Mutational analysis of a minibinder against a bacterial protein-tyrosine phosphatase

The target is a protein-tyrosine phosphatase from Bacillota, an enzyme of the kind that removes phosphate from tyrosine side chains. The site considered here is made of short helical stretches and neighbouring loops. The binder is a helical miniprotein of 63 residues.

Target sequence: MEKIVFVCLGNICRSPMAEFVMKDLVEKEGKNFEVESRATSSWEHGNPIHPGTRALLTAYGIPFDATKGSQQISQEDFQYFDQIIAMDESNKENLEKMAPADQKHKIKMLLNKSVPDPWYTGDFEETYRLVKEGCLNILENNGK

Starting binder sequence: SFKNMSFEERFKSAQELLKEAKELGLTVEEFRKIHEKLMKENDDEDPYLVGFEVLQKLIEEAR

Predicted structure:
Amino acid sequence: MEKIVFVCLGNICRSPMAEFVMKDLVEKEGKNFEVESRATSSWEHGNPIHPGTRALLTAYGIPFDATKGSQQISQEDFQYFDQIIAMDESNKENLEKMAPADQKHKIKMLLNKSVPDPWYTGDFEETYRLVKEGCLNILENNGK
Amino acid sequence: SFKNMSFEERFKSAQELLKEAKELGLTVEEFRKIHEKLMKENDDEDPYLVGFEVLQKLIEEAR
């Protein structure tokens, strides 16, 4: 089983969207992935998935855990997950500072460009398009 | 202030600022560049607080 964690700044907008989009894709394709999400920061600790992300997931018929709270990535998480996927360059830089040296190789970007934070853009549809593209790429590459 | 807002109040206030910024013609790319620069200079600050303050400042300058 491949273990993947998506990571953004607050774990309320981008990385929860990626988590539940990926879980839905994995379920529908019968793949064997464990999928979670985390924050680089603790500022939103325990706060629920952002209302914009919840509305988007609902609109696309994507199930999600309404009880999920924001959680900062831990040292145990760096050991546990096989892939640690950043949403933007800032997330990647922070993950590289936090990770044990022997785990840094697991850290990569979702796409070859940053996914903008819809908390600031207001554009959750854009986030969804980019997140879905990245998730589909992961599924295709792990099929090799 | 931002720090005194609940989770829901922060969301609503940010949406109001984003709406005003769009009406004033401020670009998301201009905002992202300024926010990213300030976060590199102030990496121990709350990124959402910094972003909220940047939006307020840009709106004030555009008025």

On the target, the helical part of the site comprises Pro51, Gly52, Trp119, Tyr120, Thr121 and Phe124, while loops supply Leu9, Ile12, Trp43, Glu44, Pro48, His50 and Gly122. No binding measurements enter this account, and every structure and outcome is computed. Each step tests one binder mutation against the parent, meaning the best design up to that point. The starting binder has no reliably predicted position on the target.

The first step, p.Phe7Tyr in helix 1, leaves the prediction essentially unchanged. Tyr7 is modelled against the target's Ile12, Asn47 and Pro48, with hydrogen bonds to the backbone of Pro48 and His50. The parent offers no dependable contacts for comparison, and these plausible new ones bring no overall advantage. Phe7 stays.

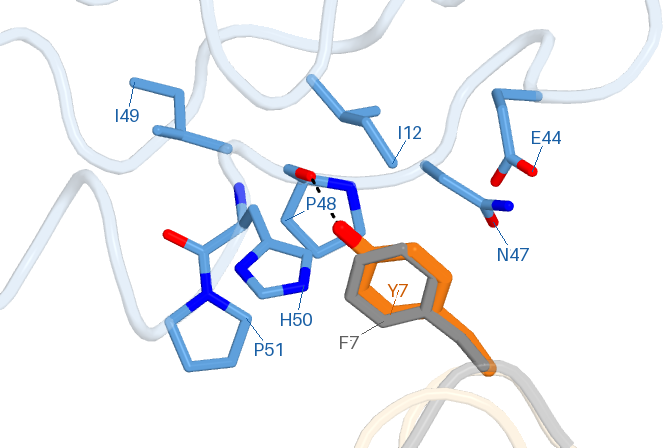
The p.Phe7Tyr mutation near target Ile12, Asn47, Pro48 and His50, with the old side chain in gray, the new one in orange and target residues in blue. The close-ups each come from a single predicted structure, whose polar contacts are dashed; a bond that most other predictions lack is treated as absent in the text.

With p.Glu45Leu, the variant comes out level with the parent. Exchanging an acidic side chain for a hydrophobic one in this binder loop leaves the placement as uncertain as before, so there are no contacts to interpret. The starting design remains the parent.

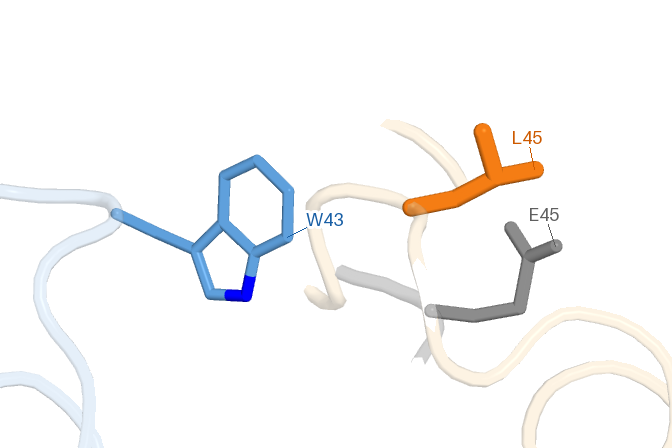
The p.Glu45Leu mutation with target Trp43.

Next, p.Tyr48His in helix 3 is predicted to improve binding greatly. The binder now takes up a well-defined position, in which His48 both packs against and hydrogen-bonds to the target's Glu44 and Trp119. An imidazole is shorter than the tyrosine side chain and can donate or accept hydrogen bonds through its ring nitrogens, which may suit a spot bordered by a carboxylate and an indole. This variant becomes the parent.

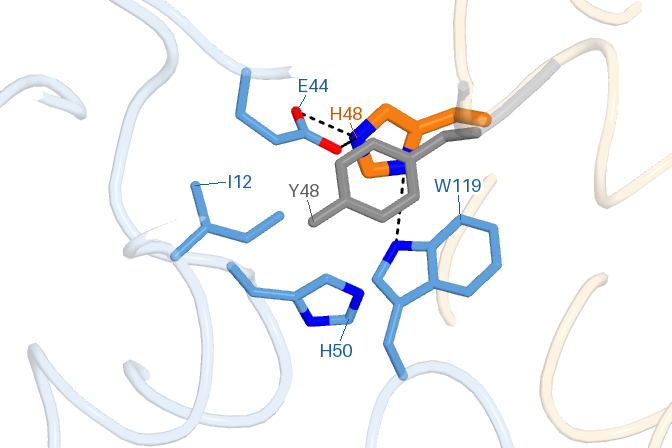
The p.Tyr48His mutation among target Ile12, Glu44, His50 and Trp119.

The modelled interface improves with p.Glu36Phe in helix 2. Glu36 touches only the target's Trp43, whereas Phe36 reaches Leu9, Trp43 and Tyr120, and the binder's Pro47 also comes to rest on Trp43. A phenyl ring probably complements this aliphatic and aromatic patch better than a carboxylate, which is costly to shield from water. The mutation is carried forward alongside His48.

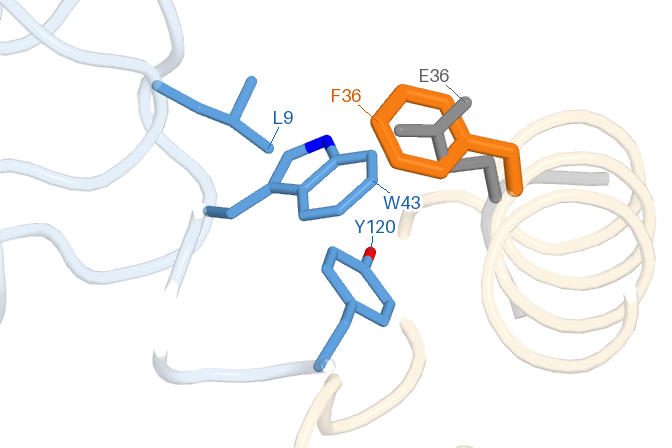
The p.Glu36Phe mutation with target Leu9, Trp43 and Tyr120.

For p.Val50Ile in helix 3, the prediction is far poorer. Val50 makes no consistent contact with the target, yet adding a single methylene group leaves the binder without a reliable placement. The interface does not explain this, although disturbed packing within the binder is one possibility. Valine is retained.

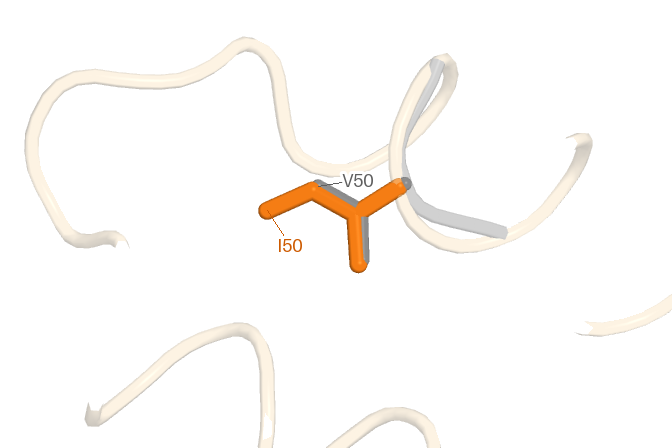
The p.Val50Ile mutation, with no target residue near enough to be drawn.

Returning to helix 1, p.Phe7Leu comes out ahead in the prediction. In the current parent, Phe7 lies against the target's Pro48, His50 and Pro51, while Leu7 only grazes the two prolines. The gain thus accompanies less contact and has no obvious source at this residue, though a smaller side chain might let the rest of the helix settle more comfortably. The earlier neutral result with tyrosine, in a different background, likewise shows no reward for extensive contact here. Leu7 joins the parent.

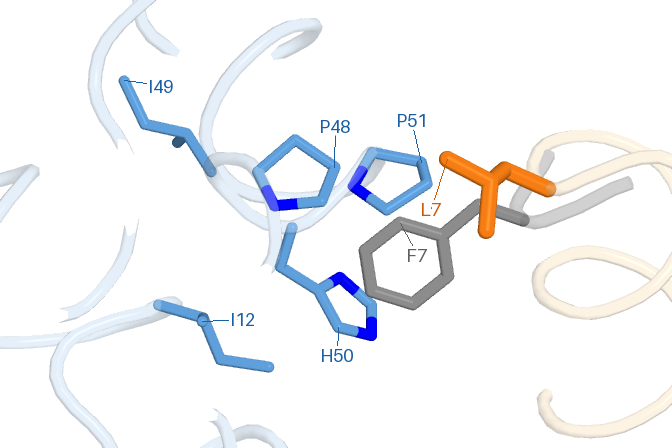
The p.Phe7Leu mutation near target Pro48, His50 and Pro51.

The mutation p.Arg32Glu in helix 2 is predicted to impair binding. Arg32 rests on the target's Tyr120, but the variant docks differently, with Glu32 only brushing Pro116 and Asp117. Arginine's long chain and flat, positive guanidinium group are well suited to an aromatic ring, and a shorter, negative side chain probably cannot stand in for them. The parent is kept.

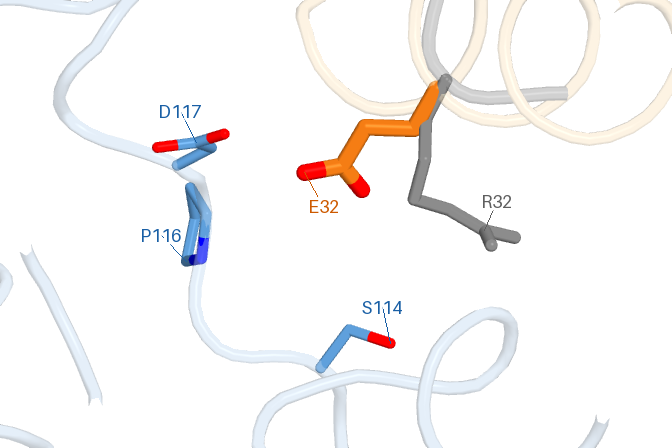
The p.Arg32Glu mutation with target Ser114, Pro116 and Asp117.

With p.Leu38Ala, also in helix 2, the modelled interface deteriorates sharply. Leu38 has no persistent partner on the target, but trimming it to a methyl group makes the docking uncertain. It may help hold the binder's helices together, a role that contacts with the target cannot reveal. The mutation is discarded.

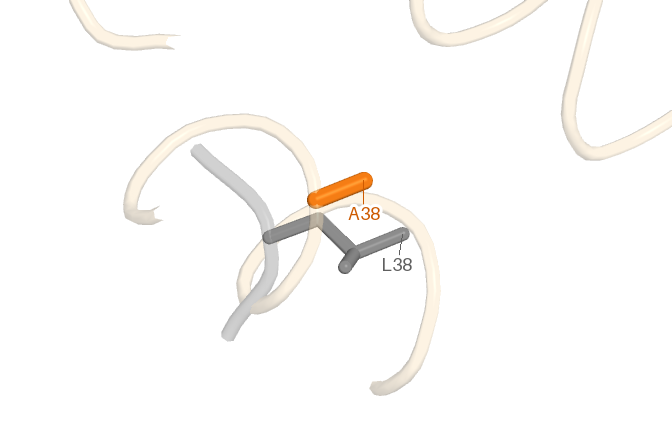
The p.Leu38Ala mutation, which has no target residue close enough to show.

The step p.Arg32Met falls far behind the parent in the prediction. The binder again adopts another orientation, and Met32 lies on the target's Pro116 instead of Tyr120. Since a neutral, flexible chain does even worse than glutamate, the introduction of negative charge cannot be the common explanation. Both results point to the loss of arginine's particular fit to Tyr120, and Arg32 stays.

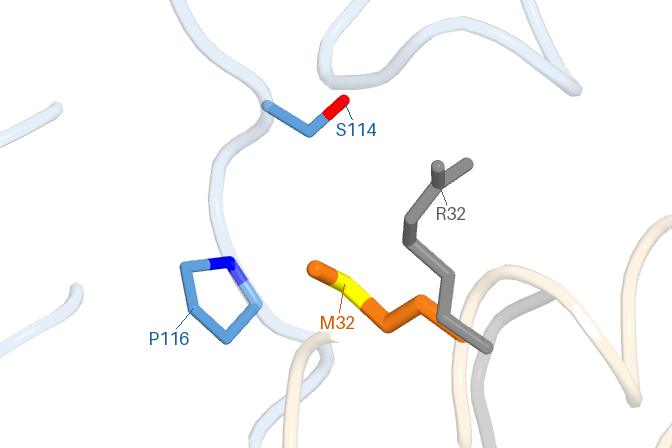
The p.Arg32Met mutation with target Ser114 and Pro116.

A large predicted loss follows p.Met39His in helix 2. Met39 packs against the target's Trp43, whereas the histidine variant has no dependable binding position. A pliable, nonpolar chain can presumably mould itself to the indole better than a rigid, polar ring. Methionine is kept.

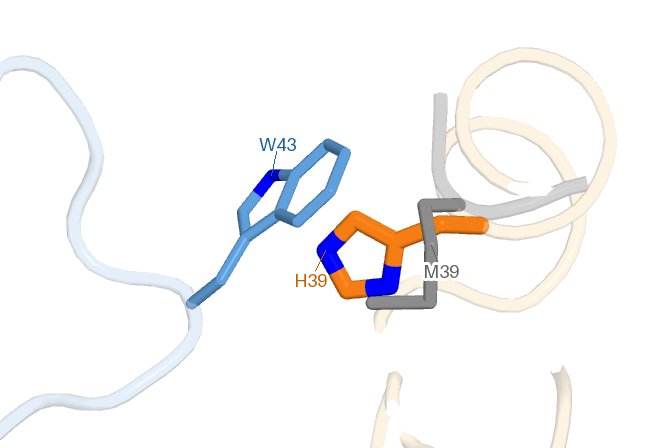
The p.Met39His mutation beside target Trp43.

The substitution p.Phe31Ser in helix 2 is expected to impair binding severely. Phe31 sits against both Trp119 and Tyr120 of the target, and with serine no convincing complex is obtained. A small hydroxyl-bearing side chain probably leaves these two rings without their hydrophobic partner. The parent is unchanged.

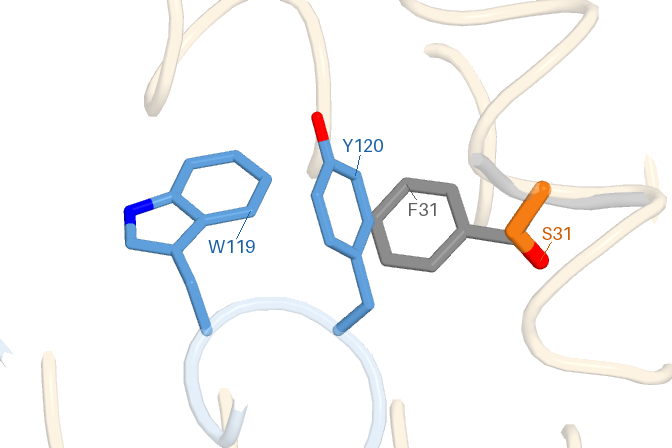
The p.Phe31Ser mutation with target Trp119 and Tyr120.

In helix 3, p.Gln56Glu comes out far behind in the prediction. Gln56 does not steadily touch the target, yet replacing its amide with a carboxylate of nearly the same shape leaves the binder's position unresolved. The added charge may matter, but no contact accounts for the effect. Gln56 remains.

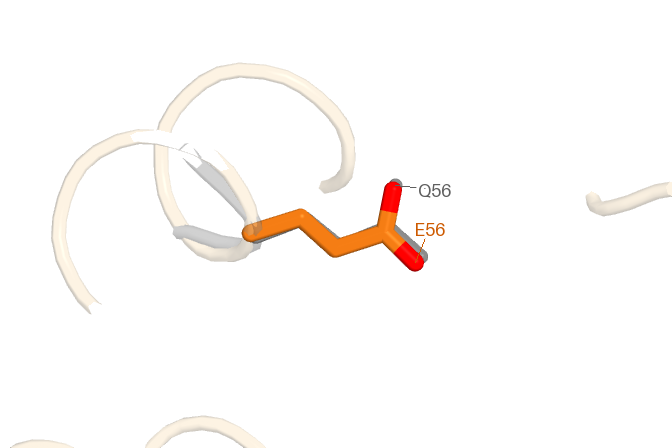
The p.Gln56Glu mutation, with no target residue within drawing range.

With p.Phe31Ile, the modelled interface deteriorates greatly. The phenylalanine's packing on target Trp119 and Tyr120 gives way to an uncertain placement, as it does with serine. Hydrophobicity alone therefore seems insufficient, and a branched chain may lack the reach and flat face of the ring. This variant is set aside.

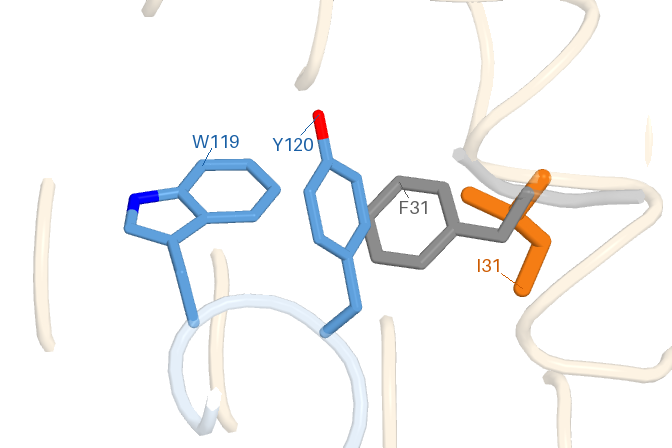
The p.Phe31Ile mutation with target Trp119 and Tyr120.

The mutation p.Gln15Val in helix 1 is predicted to weaken binding substantially. Gln15 lies against the target's Gly122 and hydrogen-bonds to its backbone, while Val15 keeps no regular contact with the target. Glycine leaves its main chain accessible to a long polar partner, and valine has neither the length nor the amide to make use of it. The parent keeps glutamine.

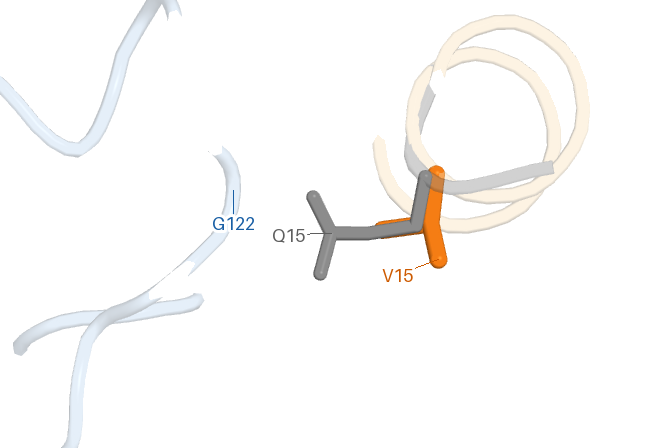
The p.Gln15Val mutation next to target Gly122.

For p.His35Phe in helix 2, the computed outcome is much worse. His35 packs against the target's Trp119 and Tyr120 and forms a hydrogen bond to Tyr120, but the phenylalanine variant cannot be placed with confidence. Although still aromatic, the new ring is larger and lacks hydrogen-bonding atoms, and either difference could be responsible. His35 is retained.

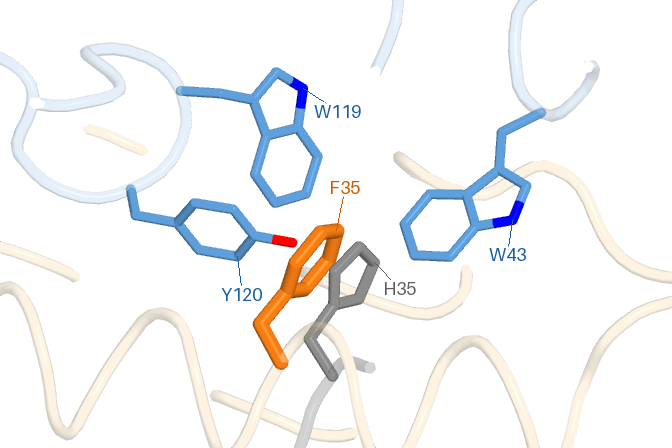
The p.His35Phe mutation among target Trp43, Trp119 and Tyr120.

The modelled interface deteriorates markedly with p.Val28Phe in helix 2. Val28 fits against the target's Tyr120 and Thr121, whereas Phe28 meets Pro116, Asp117 and Thr121 as the whole binder shifts. The binder's Arg10, Phe11 and Ala14 gain contact with Trp119, but Phe11 leaves Gly52, and Gln15 and Lys22 lose their hydrogen bonds to the backbone of Gly122 and Thr121, respectively. The bulky ring appears to push the binder out of register, at a cost the new packing does not repay. Val28 stays.

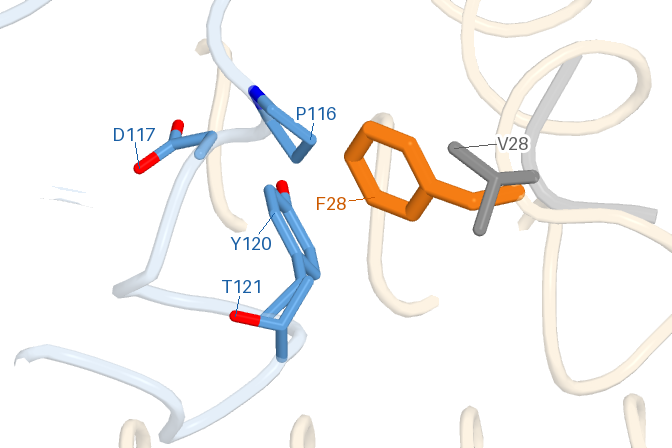
The p.Val28Phe mutation with target Pro116, Asp117, Tyr120 and Thr121.

The variant carrying p.Phe31Trp trails the parent by a wide margin in the prediction. Where Phe31 nestles against target Trp119 and Tyr120, the larger indole yields no trustworthy arrangement. Taken with serine and isoleucine, this suggests a space closely matched to the size and shape of a phenyl ring. The mutation is not adopted.

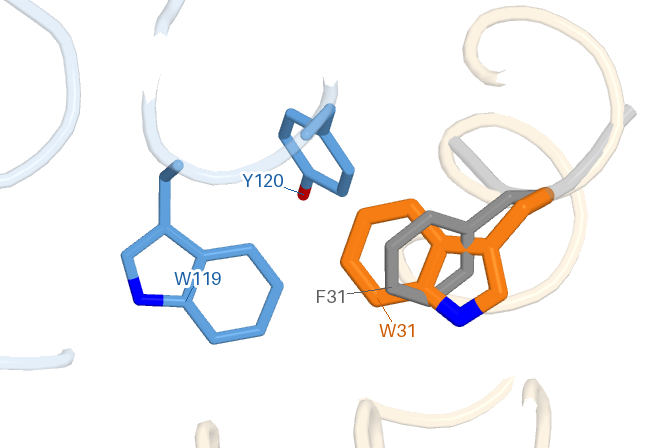
The p.Phe31Trp mutation with target Trp119 and Tyr120.

The best design overall combines p.Tyr48His, p.Glu36Phe and p.Phe7Leu. It comes out far ahead of the starting binder in the prediction, and its interface is modelled with confidence.

Final binder sequence: SFKNMSLEERFKSAQELLKEAKELGLTVEEFRKIHFKLMKENDDEDPHLVGFEVLQKLIEEAR

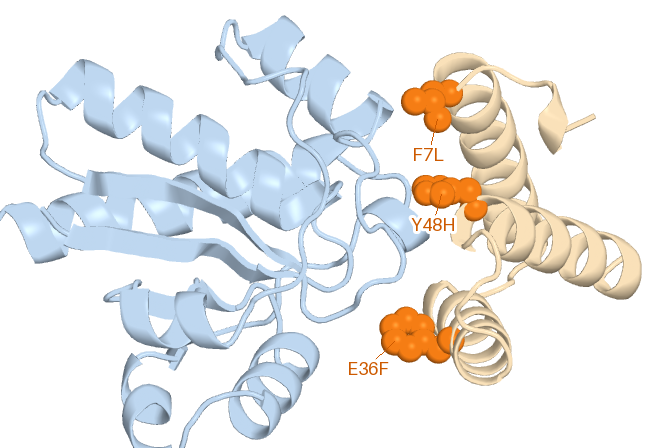
The complete final complex, with the target in pale blue, the binder in pale orange and the side chains that differ from the start as orange spheres.

For this target, the predictions favor a binder that surrounds the aromatic pair Trp119 and Tyr120 with closely fitted side chains. Helix 2 provides most of them: a compact valine at 28, phenylalanine at 31, arginine at 32 and a hydrogen-bonding histidine at 35. From helix 3, a small polar ring at 48 links the target's Trp119 and Glu44. The patch around target Trp43 favors nonpolar partners, namely the binder's Phe36, Met39 and Pro47. In helix 1, a long polar residue at 15 reaches the backbone of target Gly122, and leucine is preferred to phenylalanine at 7. Two further binder residues contribute contacts but are not tested by mutation: Phe11 covers the target's His50, Pro51, Gly52 and Phe124, and Lys22 bonds to the backbone of Thr121.

The predictions disfavor added bulk at binder position 28, any of the tested replacements at 31 or 32, a polar ring at 39, and nonpolar substitutes for the hydrogen-bonding residues at 15 and 35. They also favor leaving Leu38, Val50 and Gln56 in place, since even side chains with no steady contact with the target can decide whether the modelled complex holds together.